The target was the phosphatidylethanolamine-binding protein of Pomacea canaliculata.

Target sequence: MVKYPGGIDVTPGMVLTPTQVKDKPDVSFNADPDSYYTLIMHGTLSFGEIQHWLVVNIPGGDVTKGEEMTAYRGSGPSEGTGLHRYIFLVYRQSGKQEFDIPLIPFNRRQARRNHKVRTLVVRYGLQELVAGNFYQAEYDDYVPIARSTLVD

Starting minibinder: SKNNFIEFSKDFQKLNRLYTELLVLYDKGKSDDSKEVKKIKKKIIKAVKKVSPKEFQNLLRIVFPIGGPKNKSIRKFFKKLKKLR

Computed backbone of the complex, before any changes:
């Protein structure tokens, strides 16, 4: 389950607005209580991937107890580019491990462009993609407001 | 209560791992003529046949880029995989 504020339960392919997804969702998934998980949210843009959220070492599927490496940032698709996909991926880790990656705060954009899912998968051995979800979004009037909070 | 995540089968997870291995080979500069690429493509073709049509659609919607990958060899291979479904 991916549940945004306002009672919005994300189903695969659902069309949402940047306004509706501006704040971090509640996320839950079927998890082995003895396992650790990685949650990745990324957007697909014409020029590649952008990382919106990364939480690692999630114990037993409680995302709030994981290590947030990339702070949540909602959708910000450019005006006139149509619908973009924003994808949630859940990987089961082989065990708890050290993720040697820089922390990215909510107000930074450029570093988010350097994080490809494939690179994380290979470097940290994320071989078990156990669950996925996504929504689609296009530009709305919140996008300029969201962009005004960036420092880079 | 209700889980809106798509839960991926073991067959799907294997297909995704094999696809990732193929992408890594291309990142390393291997060509379609290389022994490693040919071998992994054969494994992917076998793995695609084990997933349901719905699972293959989820691979396209969630794992693969919209409009297909920019790499010509990968685009051609995707067309072949779609035909097998």
């Amino acid at each position: 389950m991916v549940k945004y504020p306002g009672g919005i339960d994300v189903t695969p392919g659902m069309v949402l607005t940047p306004t509706q997804v501006k704040d971090k969702p509640d996320v839950s998934f079927n998890a082995d209580p003895d396992s650790y998980y990685t949650l990745i949210m990324h957007g697909t843009l014409s020029f590649g991937e952008i990382q919106h959220w990364l939480v690692v070492n999630i114990p037993g599927g409680d995302v709030t107890k994981g290590e947030e490496m990339t702070a949540y940032r909602g959708s910000g698709p450019s005006e006139g580019t149509g619908l973009h996909r924003y994808i949630f991926l859940v990987y089961r880790q082989s065990g708890k491990q050290e993720f040697d990656i820089p922390l990215i705060p909510f107000n930074r954009r450029q570093a988010r462009r350097n994080h490809k899912v494939r690179t994380l998968v290979v470097r940290y051995g994320l071989q078990e993609l156990v669950a996925g979800n996504f929504y689609q979004a296009e530009y709305d009037d919140y996008v300029p407001i969201a962009r005004s909070t960036l420092v880079d | 209560s209700k889980n809106n995540f798509i839960e991926f089968s073991k067959d799907f997870q294997k297909l995704n791992r094999l696809y990732t291995e193929l992408l890594v080979l291309y990142d390393k500069g291997k060509s379609d003529d290389s022994k490693e690429v040919k071998k992994i493509k054969k494994k992917i073709i076998k793995a695609v046949k084990k997933v349901s049509p719905k699972e293959f659609q989820n691979l396209l919607r969630i794992v693969f880029p919209i409009g297909g990958p920019k790499n010509k060899s990968i685009r051609k291979f995707f067309k072949k995989l779609k035909k097998l479904r």

All structures and binding effects described here were predicted by computation, not measured.

The first variant, I66V, ranked level with the starting design, which stayed the baseline, the best design so far. In a binder loop, Ile66 had rested against the target's Arg85, while the shorter valine met Thr44 instead. Either branched hydrophobic side chain seemed adequate.

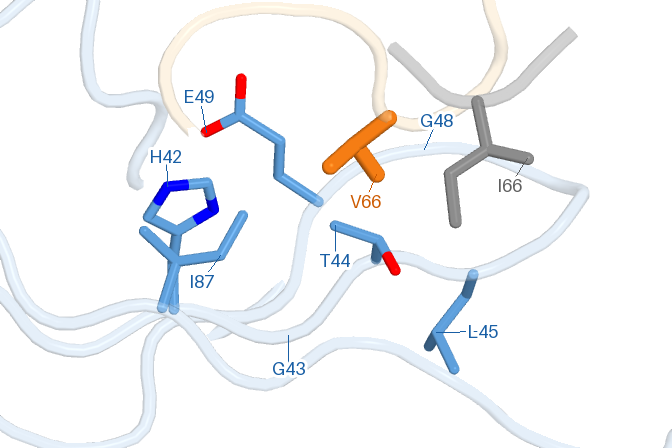
I66V near target His42, Thr44 and Ile87, with the old binder laid onto the new pose, the old side chain gray, the new one orange and target residues blue. Here and below, any dashes link polar atoms that lie close in one sampled model; the text counts only contacts that most of the models share.

I62A, in the binder's third helix, ranked far lower. Alanine still touched the target's Phe134, as isoleucine had, but the backbone of binder Phe64 lost its hydrogen bond to target Arg85. A methyl group was probably too small to support this part of the interface.

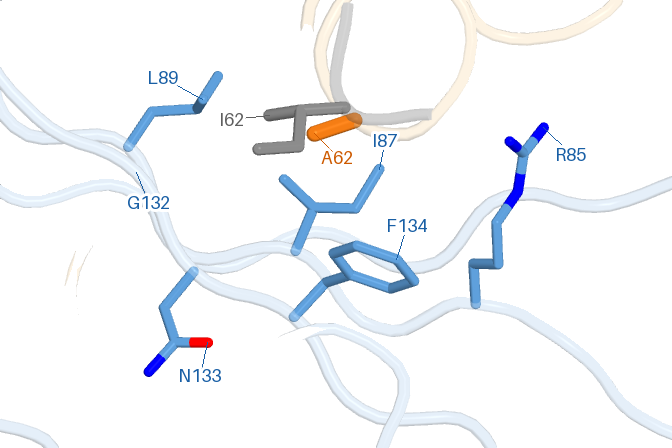
I62A beside target Arg85, Ile87 and Phe134.

The swap F5G, in the binder's N-terminal loop, ranked lower. The phenylalanine ring had nestled among the target's strands, against residues including Met1, Val2, Val27, Phe88 and Val90. Glycine only grazed Met1, Gly132 and Asn133, so the likely cost was the loss of buried hydrophobic surface.

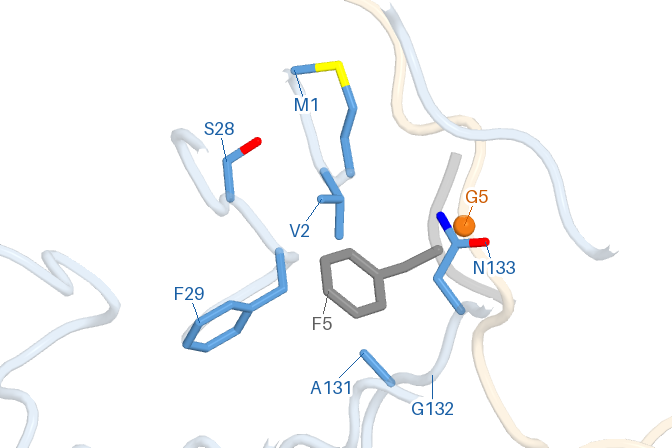
F5G with target Met1, Val2, Phe29 and Asn133.

Further along that loop, F8I also ranked lower. Binder Phe8 had lain along the target from Leu129 to Gly132 and formed a backbone-to-backbone hydrogen bond with Val130. Isoleucine kept most of the packing but lost that bond, and binder Phe5 drew away from target Val27 and Phe88. Branching close to the backbone may have unseated the loop.

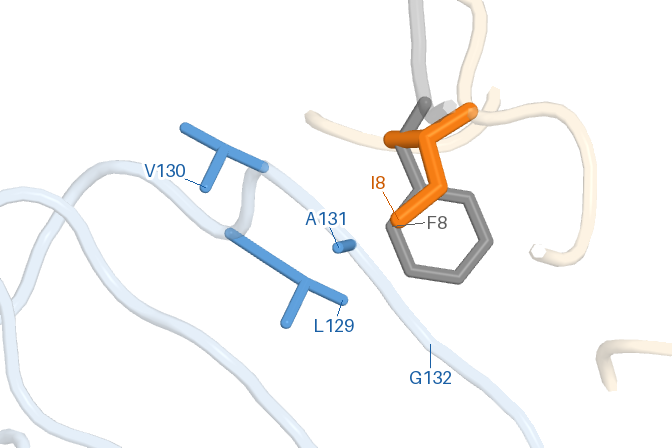
F8I along target Leu129, Val130, Ala131 and Gly132.

P69E ranked higher and became the baseline. Pro69, in a binder loop, had made no lasting contact with the target, whereas glutamate formed a salt bridge with the target's Arg85. Nearby, binder Pro65 settled against Arg85, and Ile66 moved onto target His42 and Val117. The charge pairing, the rearranged loop or both could have produced the gain.

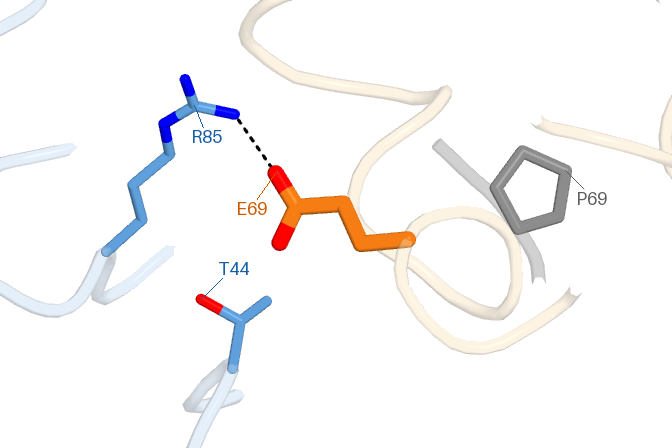
P69E near target Thr44 and Arg85.

With F5T, the design ranked far lower than this new baseline. Threonine only brushed the target's Met1 and Gly132, the binder shifted its pose, and binder Glu7 let go of target Asn30. Like glycine, a small polar side chain apparently could not replace the ring on this hydrophobic patch.

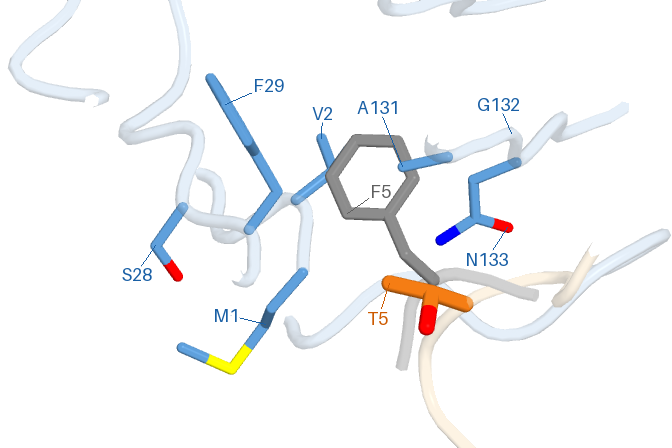
F5T with target Met1, Val2, Phe29 and Gly132.

R17S, in the binder's first helix, left the ranking about the same and was not kept. Arg17 had leaned on the target's Gln127 and hydrogen-bonded to its backbone, while serine made no persistent contact. That interaction appeared dispensable.

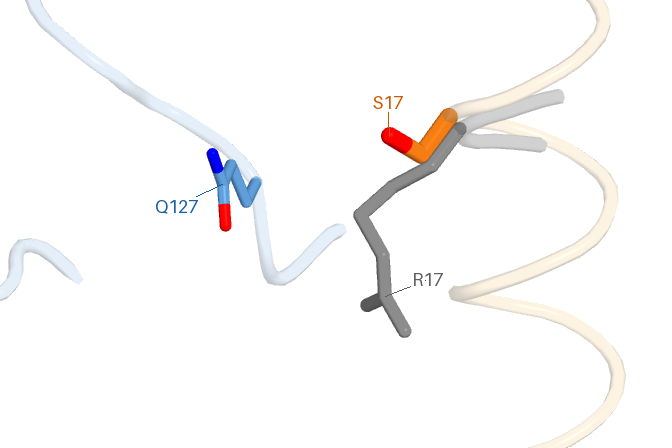
R17S opposite target Gln127.

The I62Y variant ranked alongside the baseline, so isoleucine stayed. Tyrosine preserved the contact with the target's Phe134 and extended to Gly132 and Asn133. Taken with the alanine result, this suggested that position 62 needed a sizeable side chain but gained little from more bulk than isoleucine offered.

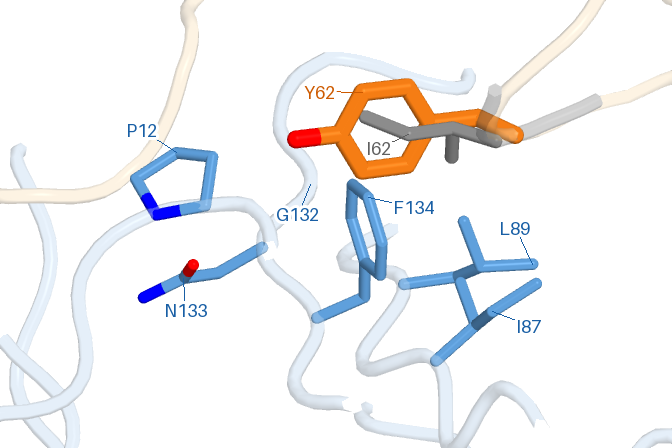
I62Y beside target Gly132, Asn133 and Phe134.

F8T ranked far lower. Threonine's side chain hydrogen-bonded to the backbone of target Val130, but the ring's packing and the bond between the two backbones were gone. Binder Phe5 again lost target Val27 and Phe88. Threonine branches at the same carbon as isoleucine and offers less hydrophobic surface, which may explain the steeper fall.

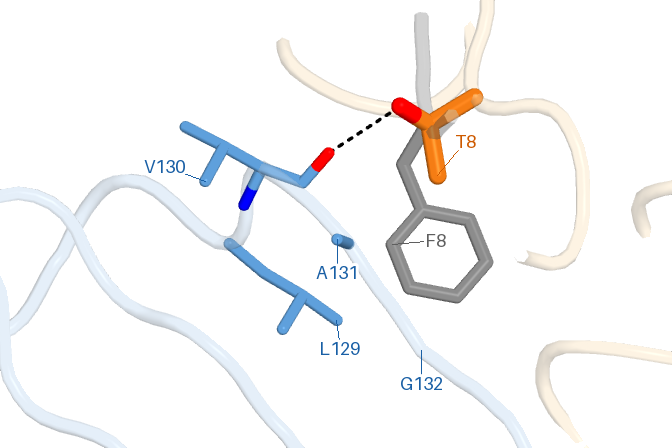
F8T along the target stretch from Leu129 to Gly132.

In the first helix, D27Y sent the design far lower in the ranking. Binder Asp27 had formed a salt bridge with Arg118 on a target helix. Tyrosine lay against Arg118 and Val122 but could not pair with the charge, and binder Gln13 and Arg17 lost contacts too. The bulky, neutral ring may have displaced the helix as well as removing its tether.

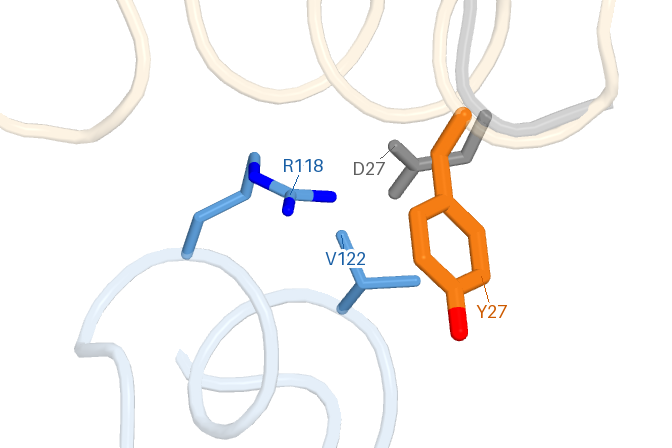
D27Y with target Arg118 and Val122, the old binder laid onto the new pose.

Q13N, in the same helix, ranked far lower as well. Glutamine had covered the target's Leu129 and Val130. Asparagine, a methylene shorter, stayed on Leu129 and hydrogen-bonded to its backbone but no longer reached Val130. Binder Asn3, Phe5 and Glu7 also lost contacts, suggesting that the shorter reach disturbed the neighbouring loop.

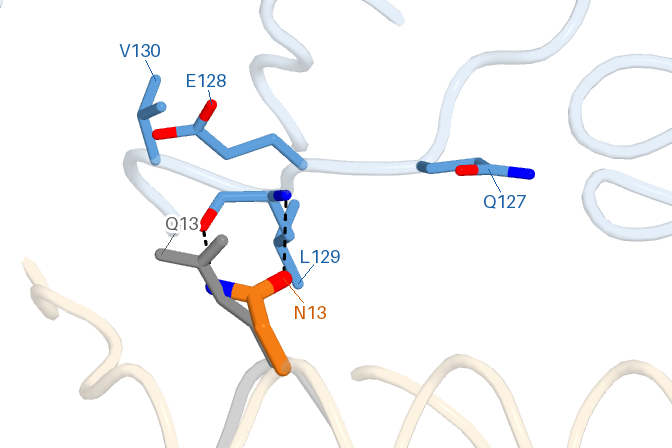
Q13N near target Glu128, Leu129 and Val130.

The swap L23F ranked lower. Both side chains pressed against the target's Arg118 from the first helix, but with phenylalanine the arginine's salt bridge passed from binder Asp27 to Glu69. The larger ring may have redirected the arginine, consistent with the Asp27 pairing being valuable.

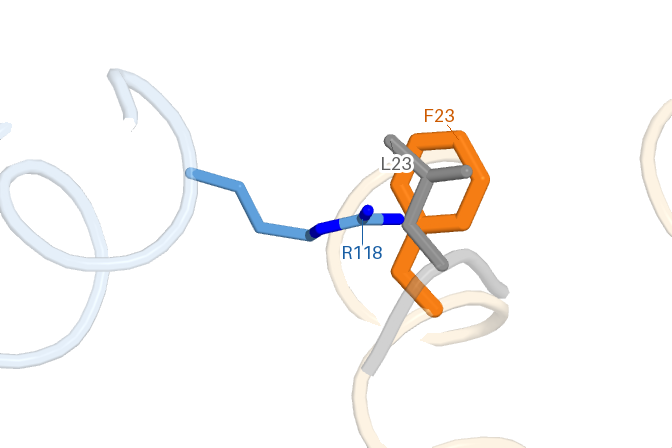
L23F against target Arg118.

E7Y, in the N-terminal loop, ranked higher and joined P69E in the baseline. Glutamate had touched and hydrogen-bonded to the target's Asn30. Tyrosine bonded to the backbone of Asn30 and lay against both it and Ala131, while binder Asn4 and Thr20 picked up contacts with target Thr11 and Arg118, respectively. The ring plausibly helped by adding packing without giving up a polar link.

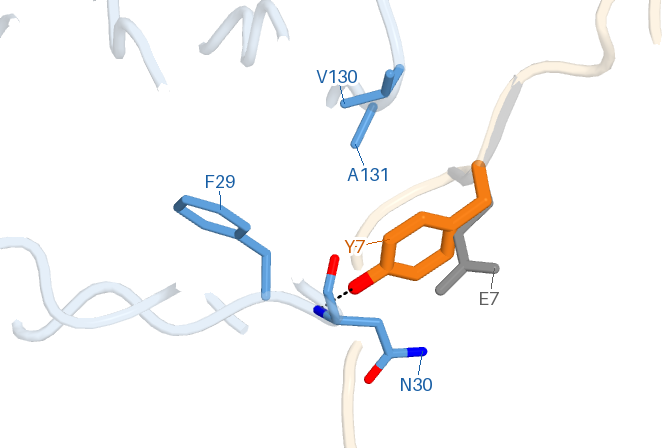
E7Y with target Phe29, Asn30, Val130 and Ala131.

R61F, in the third helix, ranked lower than the updated baseline. Like arginine, phenylalanine touched the target's Phe134 and used its own backbone to hydrogen-bond to Arg85, so the local contacts did not explain the drop. Farther away, binder Asn3, Asn4 and Phe5 lost contacts, although the N-terminal loop gained others.

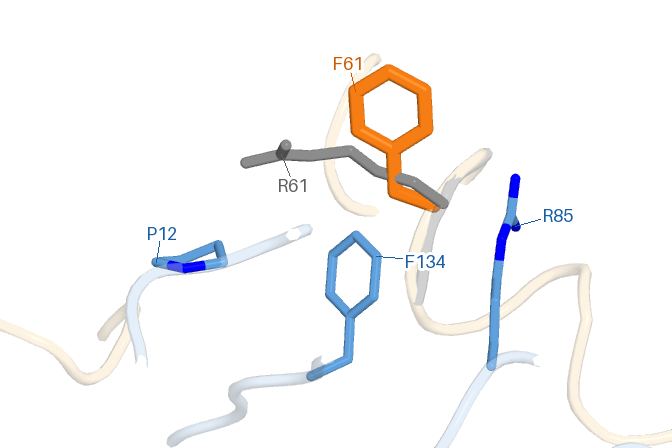
R61F near target Pro12, Arg85 and Phe134.

The ranking hardly moved with I6M, and the swap was left out. Methionine kept isoleucine's contact with the target's Pro12 and its backbone-to-backbone hydrogen bond with Gly132, adding some packing on that glycine. Either hydrophobic side chain seemed able to support this pairing.

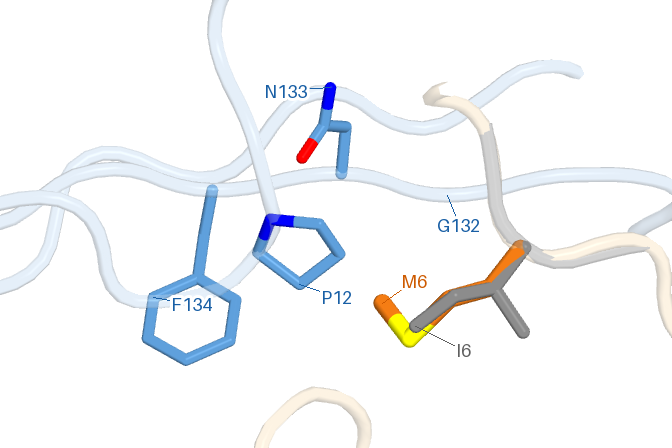
I6M beside target Pro12 and Gly132.

F8M ranked about even with the baseline, which retained Phe8. Methionine lost contact with the target's Gly132 but still ran along Leu129, Val130 and Ala131. Unlike isoleucine and threonine, both tried on earlier baselines, it preserved the bond between the backbones at Val130. A hydrophobic side chain unbranched near the backbone therefore seemed to matter more than aromaticity.

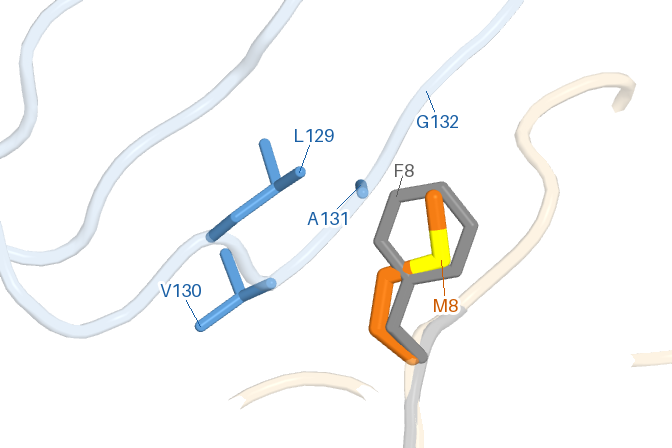
F8M along target Leu129, Val130 and Ala131.

K10S made no real difference to the ranking and was not adopted. Lys10, in the binder's first helix, had formed a salt bridge with the target's Glu128, and serine held no stable contact. Either the bridge was worth little, as is common for exposed charge pairs, or new contacts from binder Asn4 to target Val10 and Asn133 compensated.

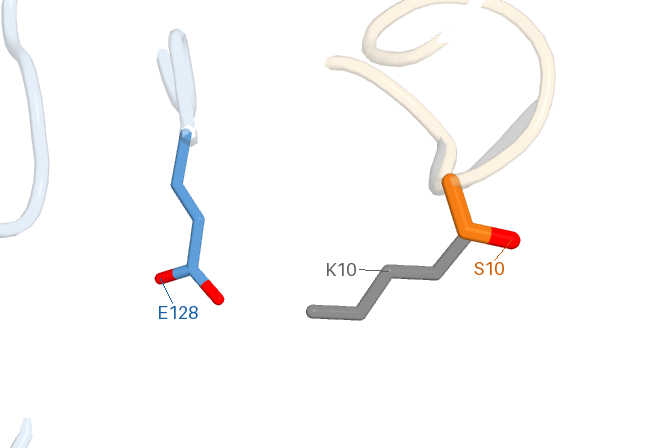
K10S opposite target Glu128.

The N3F variant also ranked about the same, leaving the baseline unchanged. Near the binder's N-terminus, Asn3 had hydrogen-bonded to the backbone of target Met1, whereas phenylalanine merely skimmed target Asn30. The bond seemed expendable, and the ring found little to rest on.

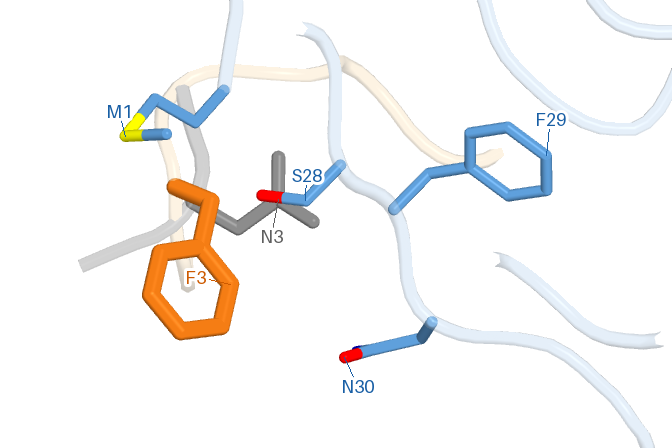
N3F near target Met1, Phe29 and Asn30.

The best design carried P69E and E7Y. It ranked far higher than the start, and its interface was predicted with confidence.

Final sequence: SKNNFIYFSKDFQKLNRLYTELLVLYDKGKSDDSKEVKKIKKKIIKAVKKVSPKEFQNLLRIVFPIGGEKNKSIRKFFKKLKKLR

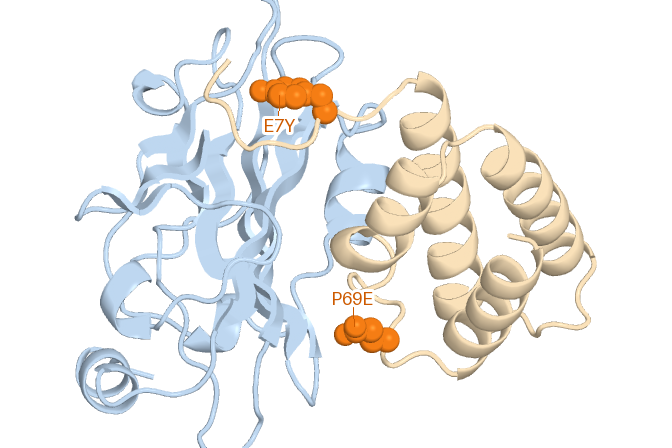
The whole final complex, with the target pale blue, the binder pale orange and the side chains from E7Y and P69E as orange spheres.

Overall, the predictions favored a binder that laid its N-terminal loop along the target's Val130 to Gly132 strand, with backbone hydrogen bonds from positions 6 and 8. They favored a large hydrophobic anchor at position 5, where phenylalanine outranked glycine and threonine, and tyrosine at position 7 against target Asn30 and Ala131. Position 6 accepted isoleucine or methionine, and position 8 phenylalanine or methionine.

In the binder's first helix, the preferred residues were Gln13, long enough to reach target Val130, and Leu23 and Asp27 around target Arg118. Near target Phe134, the predictions preferred arginine at position 61 and a substantial side chain, isoleucine or tyrosine, at 62. Glutamate outranked proline at 69, although its salt bridge to target Arg85 was not among the final model's steady contacts.

The predictions argued against small residues at binder positions 5 and 62, branching near the backbone at 8, a shorter amide at 13, and the aromatic replacements tried at 23, 27 and 61. The polar contacts of binder Asn3, Lys10 and Arg17 could each be given up singly with little change in predicted binding.